Researcher: The target is a DUF4082 domain-containing protein from Flavobacterium.

Target sequence: MKTIKLYLIAVLGILSLVSCKNDDEFYNAVYISVPNLITIDTPGSYAVGDNVAFHTDFSRYQDENGLSTQLDIYITSQAESFGFAYRLEKETAPDVWTSILLNEDEYSVAEAVYQSGTMTYKCDKAIALTSAGEYRLSFGESYTGNQSTDLISRNPSNKTSVRITTNANSLDAQGYYYFTVN

Starting minibinder sequence: QVELTPEQQRLFDDLKKRAPDVTYDYDEDFDDIYFSIKGKDGRKYRLYLKDKSYAYVYALARIILREVQ

Computed backbone of the complex, before any changes:
Amino acid sequence: MKTIKLYLIAVLGILSLVSCKNDDEFYNAVYISVPNLITIDTPGSYAVGDNVAFHTDFSRYQDENGLSTQLDIYITSQAESFGFAYRLEKETAPDVWTSILLNEDEYSVAEAVYQSGTMTYKCDKAIALTSAGEYRLSFGESYTGNQSTDLISRNPSNKTSVRITTNANSLDAQGYYYFTVN
Amino acid sequence: QVELTPEQQRLFDDLKKRAPDVTYDYDEDFDDIYFSIKGKDGRKYRLYLKDKSYAYVYALARIILREVQ
């Protein structure tokens, strides 16, 4: 009876160590929602040769839901950037939309890069408009918020991942910023 | 046992071509299926699937894969 209990304790201890060694998955993640971190430039008109542009310029200090103090997303994650998806499409036939950034119907990736001098994550993206037509810009989709997009912390240092749900301005209920290039 | 939808299964199969060690499981806390993507550093990163299109999840996976160059 005593030998069986000691053996069982030793087996459980070994299993714990093996489990820890064999599972290097990054389980620590913080999920926050911070609105309006992406800004689309919305001029009154576009012509061929103009750019459609969007930006980020957000502080490392962000509100965390239900807490009275701000979360420092830089110290938490050690992220040098936050990555996010975007897609620019042109109407190539009535209600047929084709991505113009890639040969496939895929999102492109933008990065909000940490600026130590201002303690902010900054992205400045501009895309040249080479033909006239109807366009739409989007940043991903979610059925719980068609206008929502995900910012994913990119950290090389095995720190806590930070995932931010945000939105851009001027998106419709389906998550699109429509514009005409003349 | 968690089962993928046909669209999720296609996405998983496509991700396996770029990340052969990708796995999936169910997270009770989020009530969501996630893909676990292994980076070159040996760490695994979770990508949750609920309410996301194939194209969007694939874009998020590309962000994760670039992170672990």
């Amino acid at each position: 009876m005593k030998t069986i209990k000691l053996y069982l304790i030793a087996v459980l201890g070994i299993l714990s160590l093996v489990s820890c060694k064999n599972d290097d998955e990054f389980y620590n993640a913080v999920y926050i929602s911070v609105p309006n971190l992406i800004t689309i430039d919305t001029p009154g008109s576009y012509a061929v040769g103009d750019n459609v542009a969007f930006h980020t310029d957000f502080s490392r200090y962000q509100d965390e839901n239900g807490l009275s103090t701000q979360l420092d997303i830089y110290i938490t994650s050690q992220a040098e950037s936050f990555g996010f998806a975007y897609r620019l499409e042109k109407e190539t036939a009535p209600d047929v939309w084709t991505s113009i950034l890639l040969n496939e119907d895929e999102y492109s990736v933008a990065e909000a890069v940490y600026q130590s001098g201002t303690m902010t994550y900054k992205c400045d993206k501009a895309i040249a408009l080479t033909s006239a037509g109807e366009y739409r810009l989007s940043f991903g989709e979610s059925y719980t918020g068609n206008q929502s997009t995900d910012l994913i912390s990119r950290n090389p240092s095995n720190k806590t991942s930070v995932r931010i749900t945000t939105n851009a301005n001027s998106l419709d209920a389906q998550g699109y910023y429509y514009f005409t290039v003349n | 046992q968690v089962e993928l939808t046909p669209e999720q299964q296609r996405l998983f199969d496509d991700l396996k071509k770029r990340a052969p060690d990708v796995t999936y499981d169910y997270d009770e806390d989020f009530d969501d299926i996630y893909f676990s993507i292994k980076g070159k550093d040996g760490r695994k990163y979770r990508l949750y699937l609920k309410d996301k299109s194939y194209a969007y999840v694939y874009a998020l996976a590309r962000i994760i894969l670039r992170e672990v160059q």

Modeller: Every structure and outcome here is a computed prediction, with nothing measured in a lab.

Researcher: What happens when the binder takes phenylalanine 30 to arginine and leucine 60 to methionine?

Modeller: Predicted affinity falls, so the starting design remains the parent. Leu60, in the binder's second helix, rests against target Ile152. The longer methionine also reaches target Asp150, while binder Tyr56 loses its hydrogen bond to that aspartate's side chain, so methionine may be disturbing its neighbour. At loop position 30, phenylalanine has no steady contact and arginine only grazes target Tyr143. Binder Arg43 gains contact with target Lys159, apparently too little to compensate.

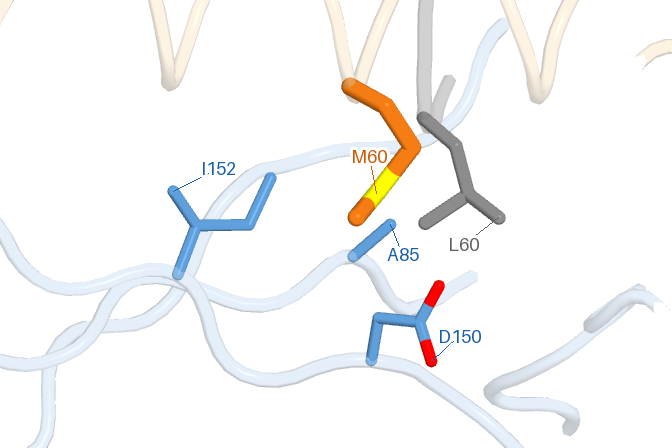
Leucine 60 to methionine, with the old side chain gray, the new one orange, and target Ala85, Asp150 and Ile152 blue. These views use one predicted model apiece and draw its polar contacts as dashes; only those that persist from model to model count as bonds in the text.

Researcher: What about arginine 43 to glutamine with alanine 59 to valine?

Modeller: That candidate scores far below the parent, with no reliable placement on the target. In the parent, Arg43 on the third strand hydrogen-bonds to the backbone of target Pro156 and touches Asn158, while the binder's helical Ala59 lies against target Tyr107. Glutamine may lack the reach, or branched valine may crowd the ring.

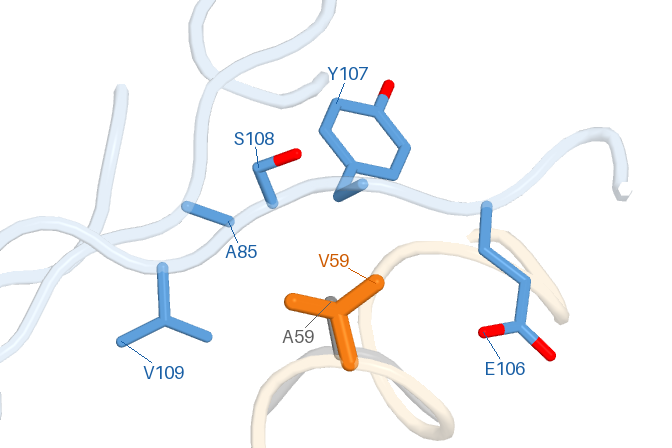
Alanine 59 to valine, laid onto the parent's pose near target Ala85, Tyr107 and Val109.

Researcher: And arginine 43 to methionine with tyrosine 56 to alanine?

Modeller: It is predicted to bind much more weakly, and its position is uncertain. The parent's Tyr56, in the second helix, fits against target Ala85, Tyr107 and Gly140 and hydrogen-bonds to both the backbone and side chain of Asp150. Alanine has neither the ring nor the hydroxyl, and methionine cannot supply arginine's hydrogen bond to target Pro156. Either loss could contribute.

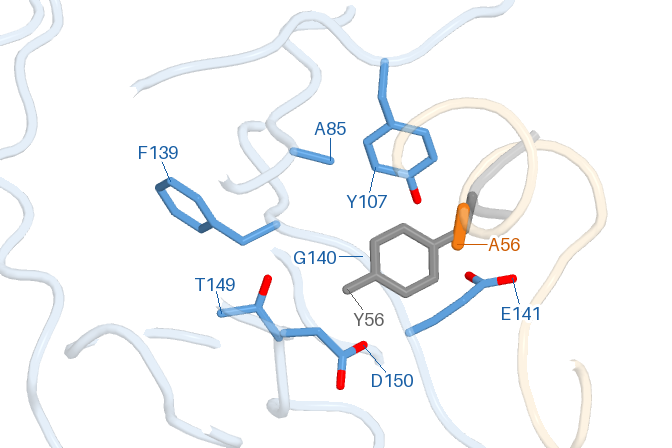
Tyrosine 56 to alanine, laid onto the parent's pose among target Ala85, Tyr107, Gly140 and Asp150.

Researcher: How does aspartate 51 to glutamine fare alongside alanine 59 to isoleucine?

Modeller: The pair comes out far behind in the prediction, without a convincing complex. Binder Asp51, in a loop, leans on target Tyr143 and shares a backbone-to-backbone hydrogen bond with it, which glutamine could in principle keep. That casts suspicion on isoleucine's bulk against target Tyr107, although a change in the loop's shape is also possible.

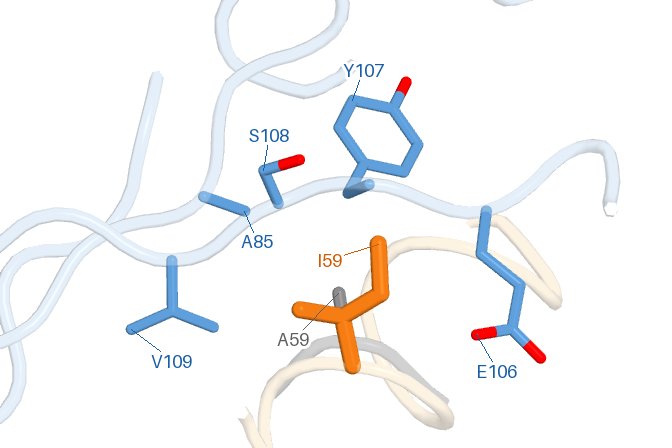
Alanine 59 to isoleucine, laid onto the parent's pose beside target Glu106, Tyr107 and Val109.

Researcher: What does tyrosine 45 to histidine do alone?

Modeller: Predicted affinity rises, and this candidate becomes the parent. On the binder's third strand, tyrosine only brushes target Asn155, whereas histidine lightly touches target Tyr27, Ser161 and Arg163. A smaller polar ring may sit more comfortably there, but such faint contacts don't really explain the gain.

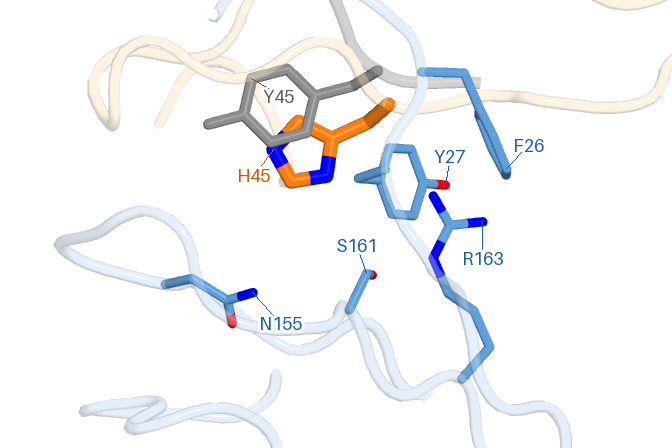
Tyrosine 45 to histidine, with target Tyr27, Asn155, Ser161 and Arg163.

Researcher: And tyrosine 56 to phenylalanine?

Modeller: It scores far below the new parent, and no dependable binding arrangement emerges. Phenylalanine retains the ring that lies against target Ala85, Tyr107, Gly140 and Glu141, but lacks the hydroxyl that bonds to Asp150. Since nothing else is mutated, those hydrogen bonds probably help anchor the helix.

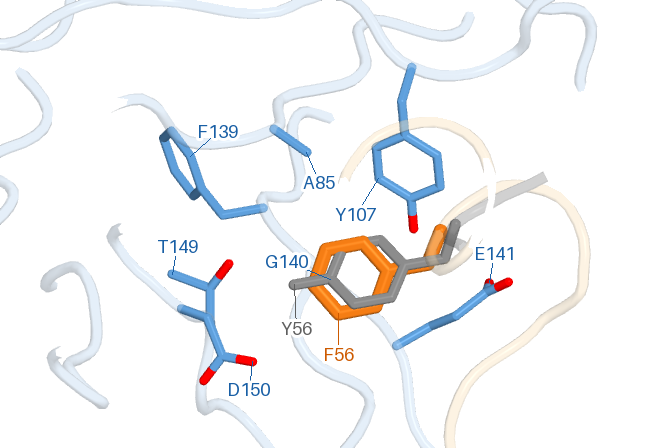
Tyrosine 56 to phenylalanine, with target Ala85, Tyr107, Gly140 and Asp150.

Researcher: What follows from lysine 40 to glutamate?

Modeller: The candidate is predicted to bind more tightly, so Glu40 joins His45 in the parent. Neither side chain at this loop position holds a steady contact with the target, and the only addition is binder Arg66 settling against target Asn155. Reversing the charge may suit the target's basic residues at a distance, but direct contacts leave the result unexplained.

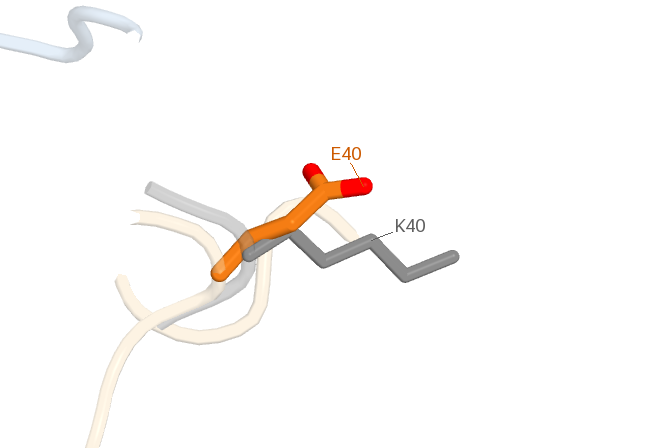
Lysine 40 to glutamate, with no target residue close enough to be drawn.

Researcher: How about leucine 60 to phenylalanine with valine 68 to glutamine?

Modeller: Predicted affinity falls sharply, and the binder cannot be placed with confidence. The parent's Leu60 meets target Ile152, while its Val68, in the tail, skims target Val109, Glu111 and Arg154. A rigid aromatic ring may be too large for leucine's space, though the polar glutamine could share the blame.

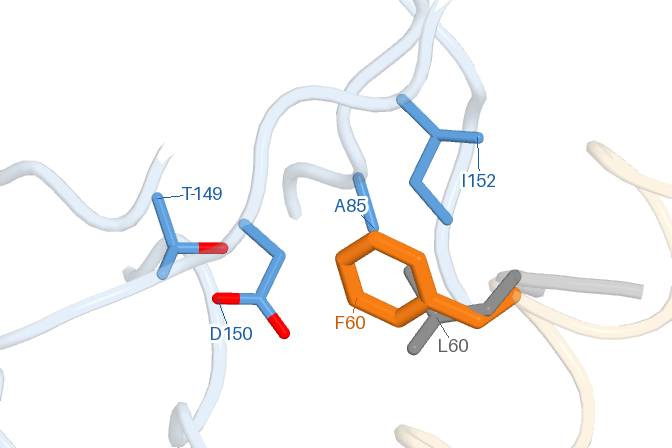
Leucine 60 to phenylalanine, with target Ala85, Thr149, Asp150 and Ile152.

Researcher: What about tyrosine 56 to leucine together with alanine 59 to glycine?

Modeller: This one comes out far behind in the prediction, its binding geometry unresolved. Leucine is hydrophobic but cannot reproduce tyrosine's hydrogen bonds to target Asp150. Glycine removes the methyl group facing target Tyr107 and tends to loosen helices. Both plausibly undermine the same patch.

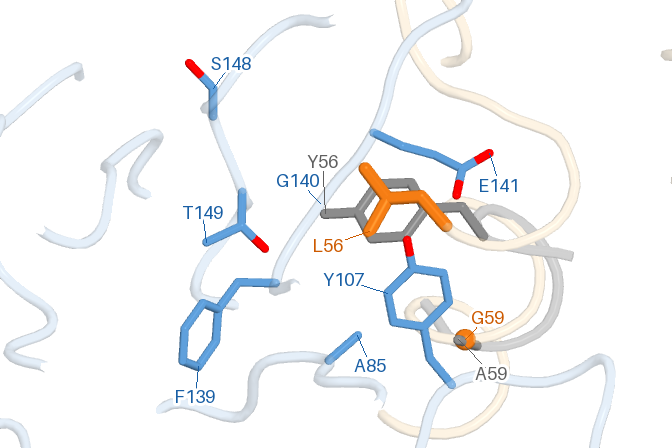
Tyrosine 56 to leucine and alanine 59 to glycine, with target Ala85, Tyr107 and Gly140.

Researcher: And tyrosine 48 to valine with isoleucine 63 to glutamine?

Modeller: It is predicted to bind far more weakly, with no trustworthy pose. Binder Tyr48, on the third strand, only grazes target Tyr31. Binder Ile63, in the second helix, nestles among target Gly83, Phe84, Val109, Ile152 and Arg154, and its backbone hydrogen-bonds to that arginine. Putting a polar amide into this largely hydrophobic site is the likelier cause, although the pair doesn't isolate it.

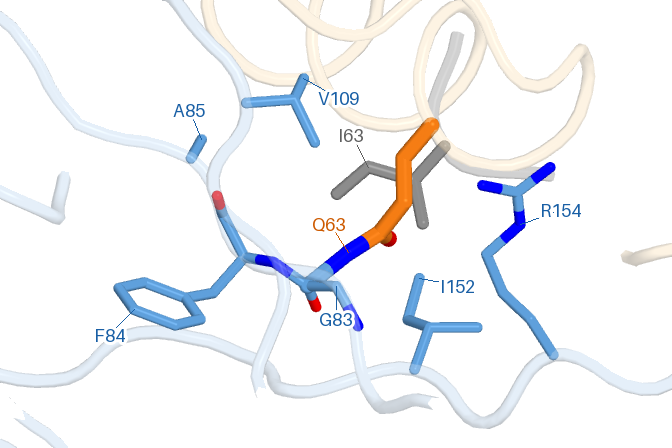
Isoleucine 63 to glutamine, with target Gly83, Phe84, Val109, Ile152 and Arg154.

Researcher: What happens with lysine 44 to phenylalanine and arginine 66 to glycine?

Modeller: The candidate scores above the parent, and both mutations carry forward. On the binder's third strand, Lys44 brushes target Glu25 and Tyr27, whereas phenylalanine rests against target Asp24. In the binder's tail, Arg66 touches and hydrogen-bonds to target Arg154 and Asn155, but also puts its positive charge beside that of Arg154. Glycine keeps only a faint contact with that arginine.

Meanwhile, binder Glu40 forms a salt bridge with target Arg154, which loses its hydrogen bond to the backbone of binder Ile63. Binder Leu60 and Val68 gain packing against target Asp150 and Glu111, respectively. Trading repulsion for attraction around Arg154 is a plausible explanation, but neither mutation can take the credit alone.

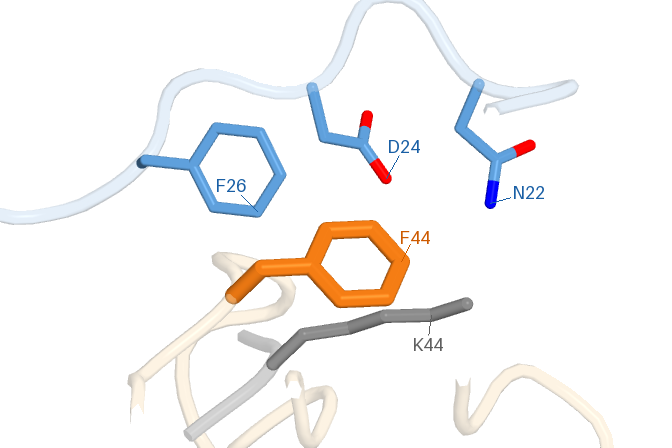
Lysine 44 to phenylalanine, with target Asn22, Asp24 and Phe26.

Researcher: How does aspartate 41 to histidine fare with isoleucine 64 to glycine?

Modeller: Predicted affinity falls, so the parent stays. Either residue at loop position 41 lies against target Pro156, but glycine gives up isoleucine's contact with target Ile152 and may weaken the second helix. Nearby contacts shift too. Binder Leu60 leaves target Asp150, binder Ala55 meets target Glu106, and binder Arg62 moves its salt bridge from target Glu106 to Asp105. The missing hydrophobic side chain seems the likelier cost.

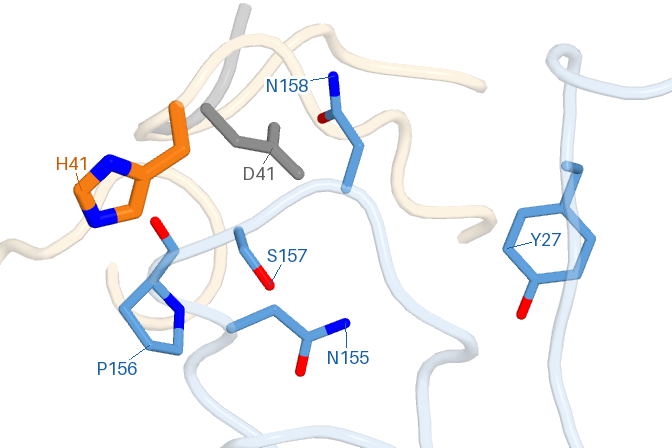
Aspartate 41 to histidine, with target Asn155, Pro156 and Asn158.

Researcher: What does phenylalanine 30 to tryptophan do?

Modeller: It comes out about level in the prediction and isn't kept. The parent's Phe30 now rests on target Tyr31, while the larger tryptophan finds no steady partner. Binder Arg43 and Ala55 pick up target Lys159 and Glu106, respectively, and binder Arg62 again switches from target Glu106 to Asp105. Either these changes balance or the Tyr31 contact matters little.

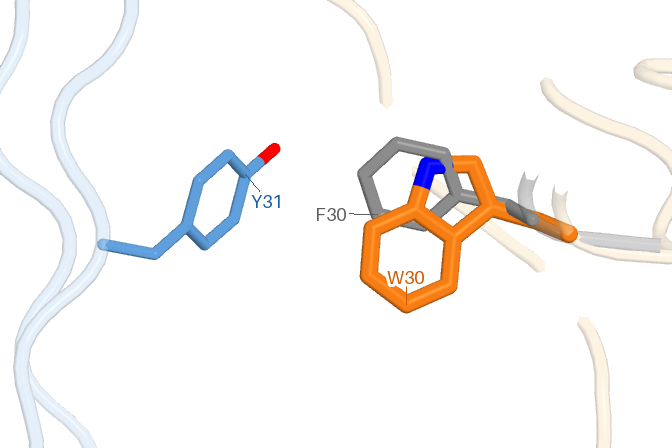
Phenylalanine 30 to tryptophan, with target Tyr31.

Researcher: And serine 53 to glutamine with tyrosine 56 to valine?

Modeller: That pair scores far below the parent, leaving the binder's placement in doubt. The parent's Ser53 sits in a loop against target Tyr143, where glutamine would need more room. Valine is too short to fill tyrosine's place and has no hydroxyl for target Asp150. Given the other mutations at position 56, that loss could be enough.

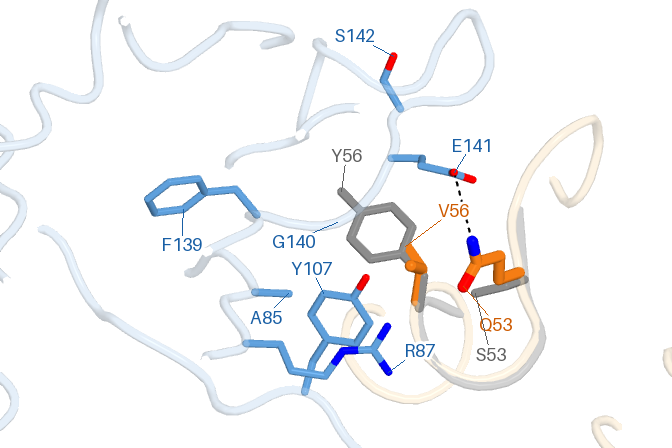
Tyrosine 56 to valine and serine 53 to glutamine, with target Ala85, Tyr107, Gly140 and Glu141.

Researcher: What does tyrosine 56 to phenylalanine do in the current parent?

Modeller: Predicted affinity falls steeply, and tyrosine stays. This time the modelled ring holds its place against target Ala85, Tyr107 and Gly140, and also touches Glu141, but the hydrogen bonds to Asp150 are gone. Binder Leu60 also loses contact with target Asp150, as does binder Val68 with target Arg154. Filling the site with an aromatic ring appears insufficient without the hydroxyl.

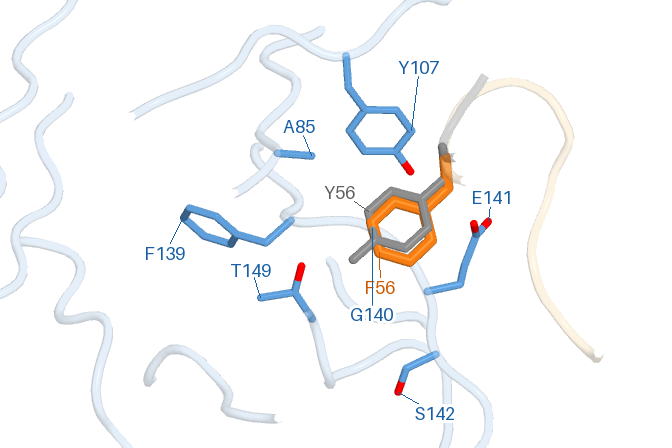
Tyrosine 56 to phenylalanine, with target Ala85, Tyr107, Gly140 and Glu141.

Researcher: Which candidate ranks best overall?

Modeller: The one combining lysine 40 to glutamate, lysine 44 to phenylalanine, tyrosine 45 to histidine and arginine 66 to glycine. It is predicted to bind much more tightly than the starting design, with a confidently modelled interface.

Its sequence is: QVELTPEQQRLFDDLKKRAPDVTYDYDEDFDDIYFSIKGEDGRFHRLYLKDKSYAYVYALARIILGEVQ

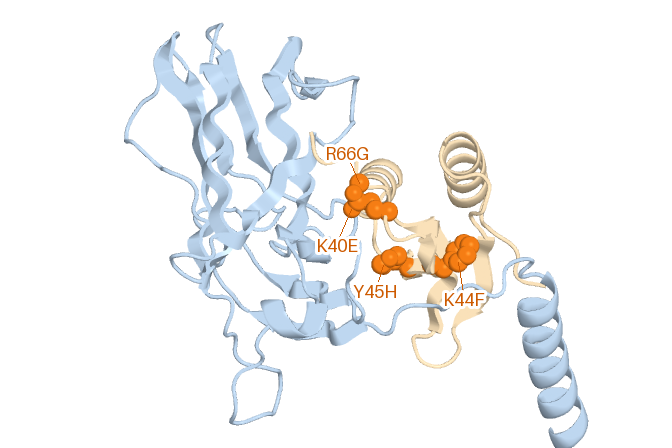
The whole final complex, with the target pale blue, the binder pale orange, and side chains that differ from the start as orange spheres.

Researcher: What does this target want from a binder?

Modeller: The predictions favor a helix anchored by tyrosine at binder position 56, its ring against target Ala85, Tyr107 and Gly140 and its hydroxyl bonded to Asp150. Every candidate that replaces it falls far behind, even with phenylalanine. Along that helix, they favor a small alanine at 59 against target Tyr107, and aliphatic side chains at 60, 63 and 64 around target Ile152. Larger residues at 59 or 60, methionine at 60, a polar residue at 63 and glycine within the helix all look best avoided, though that evidence comes from paired mutations.

Around this core, the best design has salt bridges from binder Arg43 to target Glu25 and from binder Arg62 to target Glu106. The predictions also favor histidine at 45 and glutamate at 40, along with the combination of phenylalanine at 44 and glycine at 66, which leaves target Arg154 beside an acidic partner and free of the neighbouring arginine's like charge.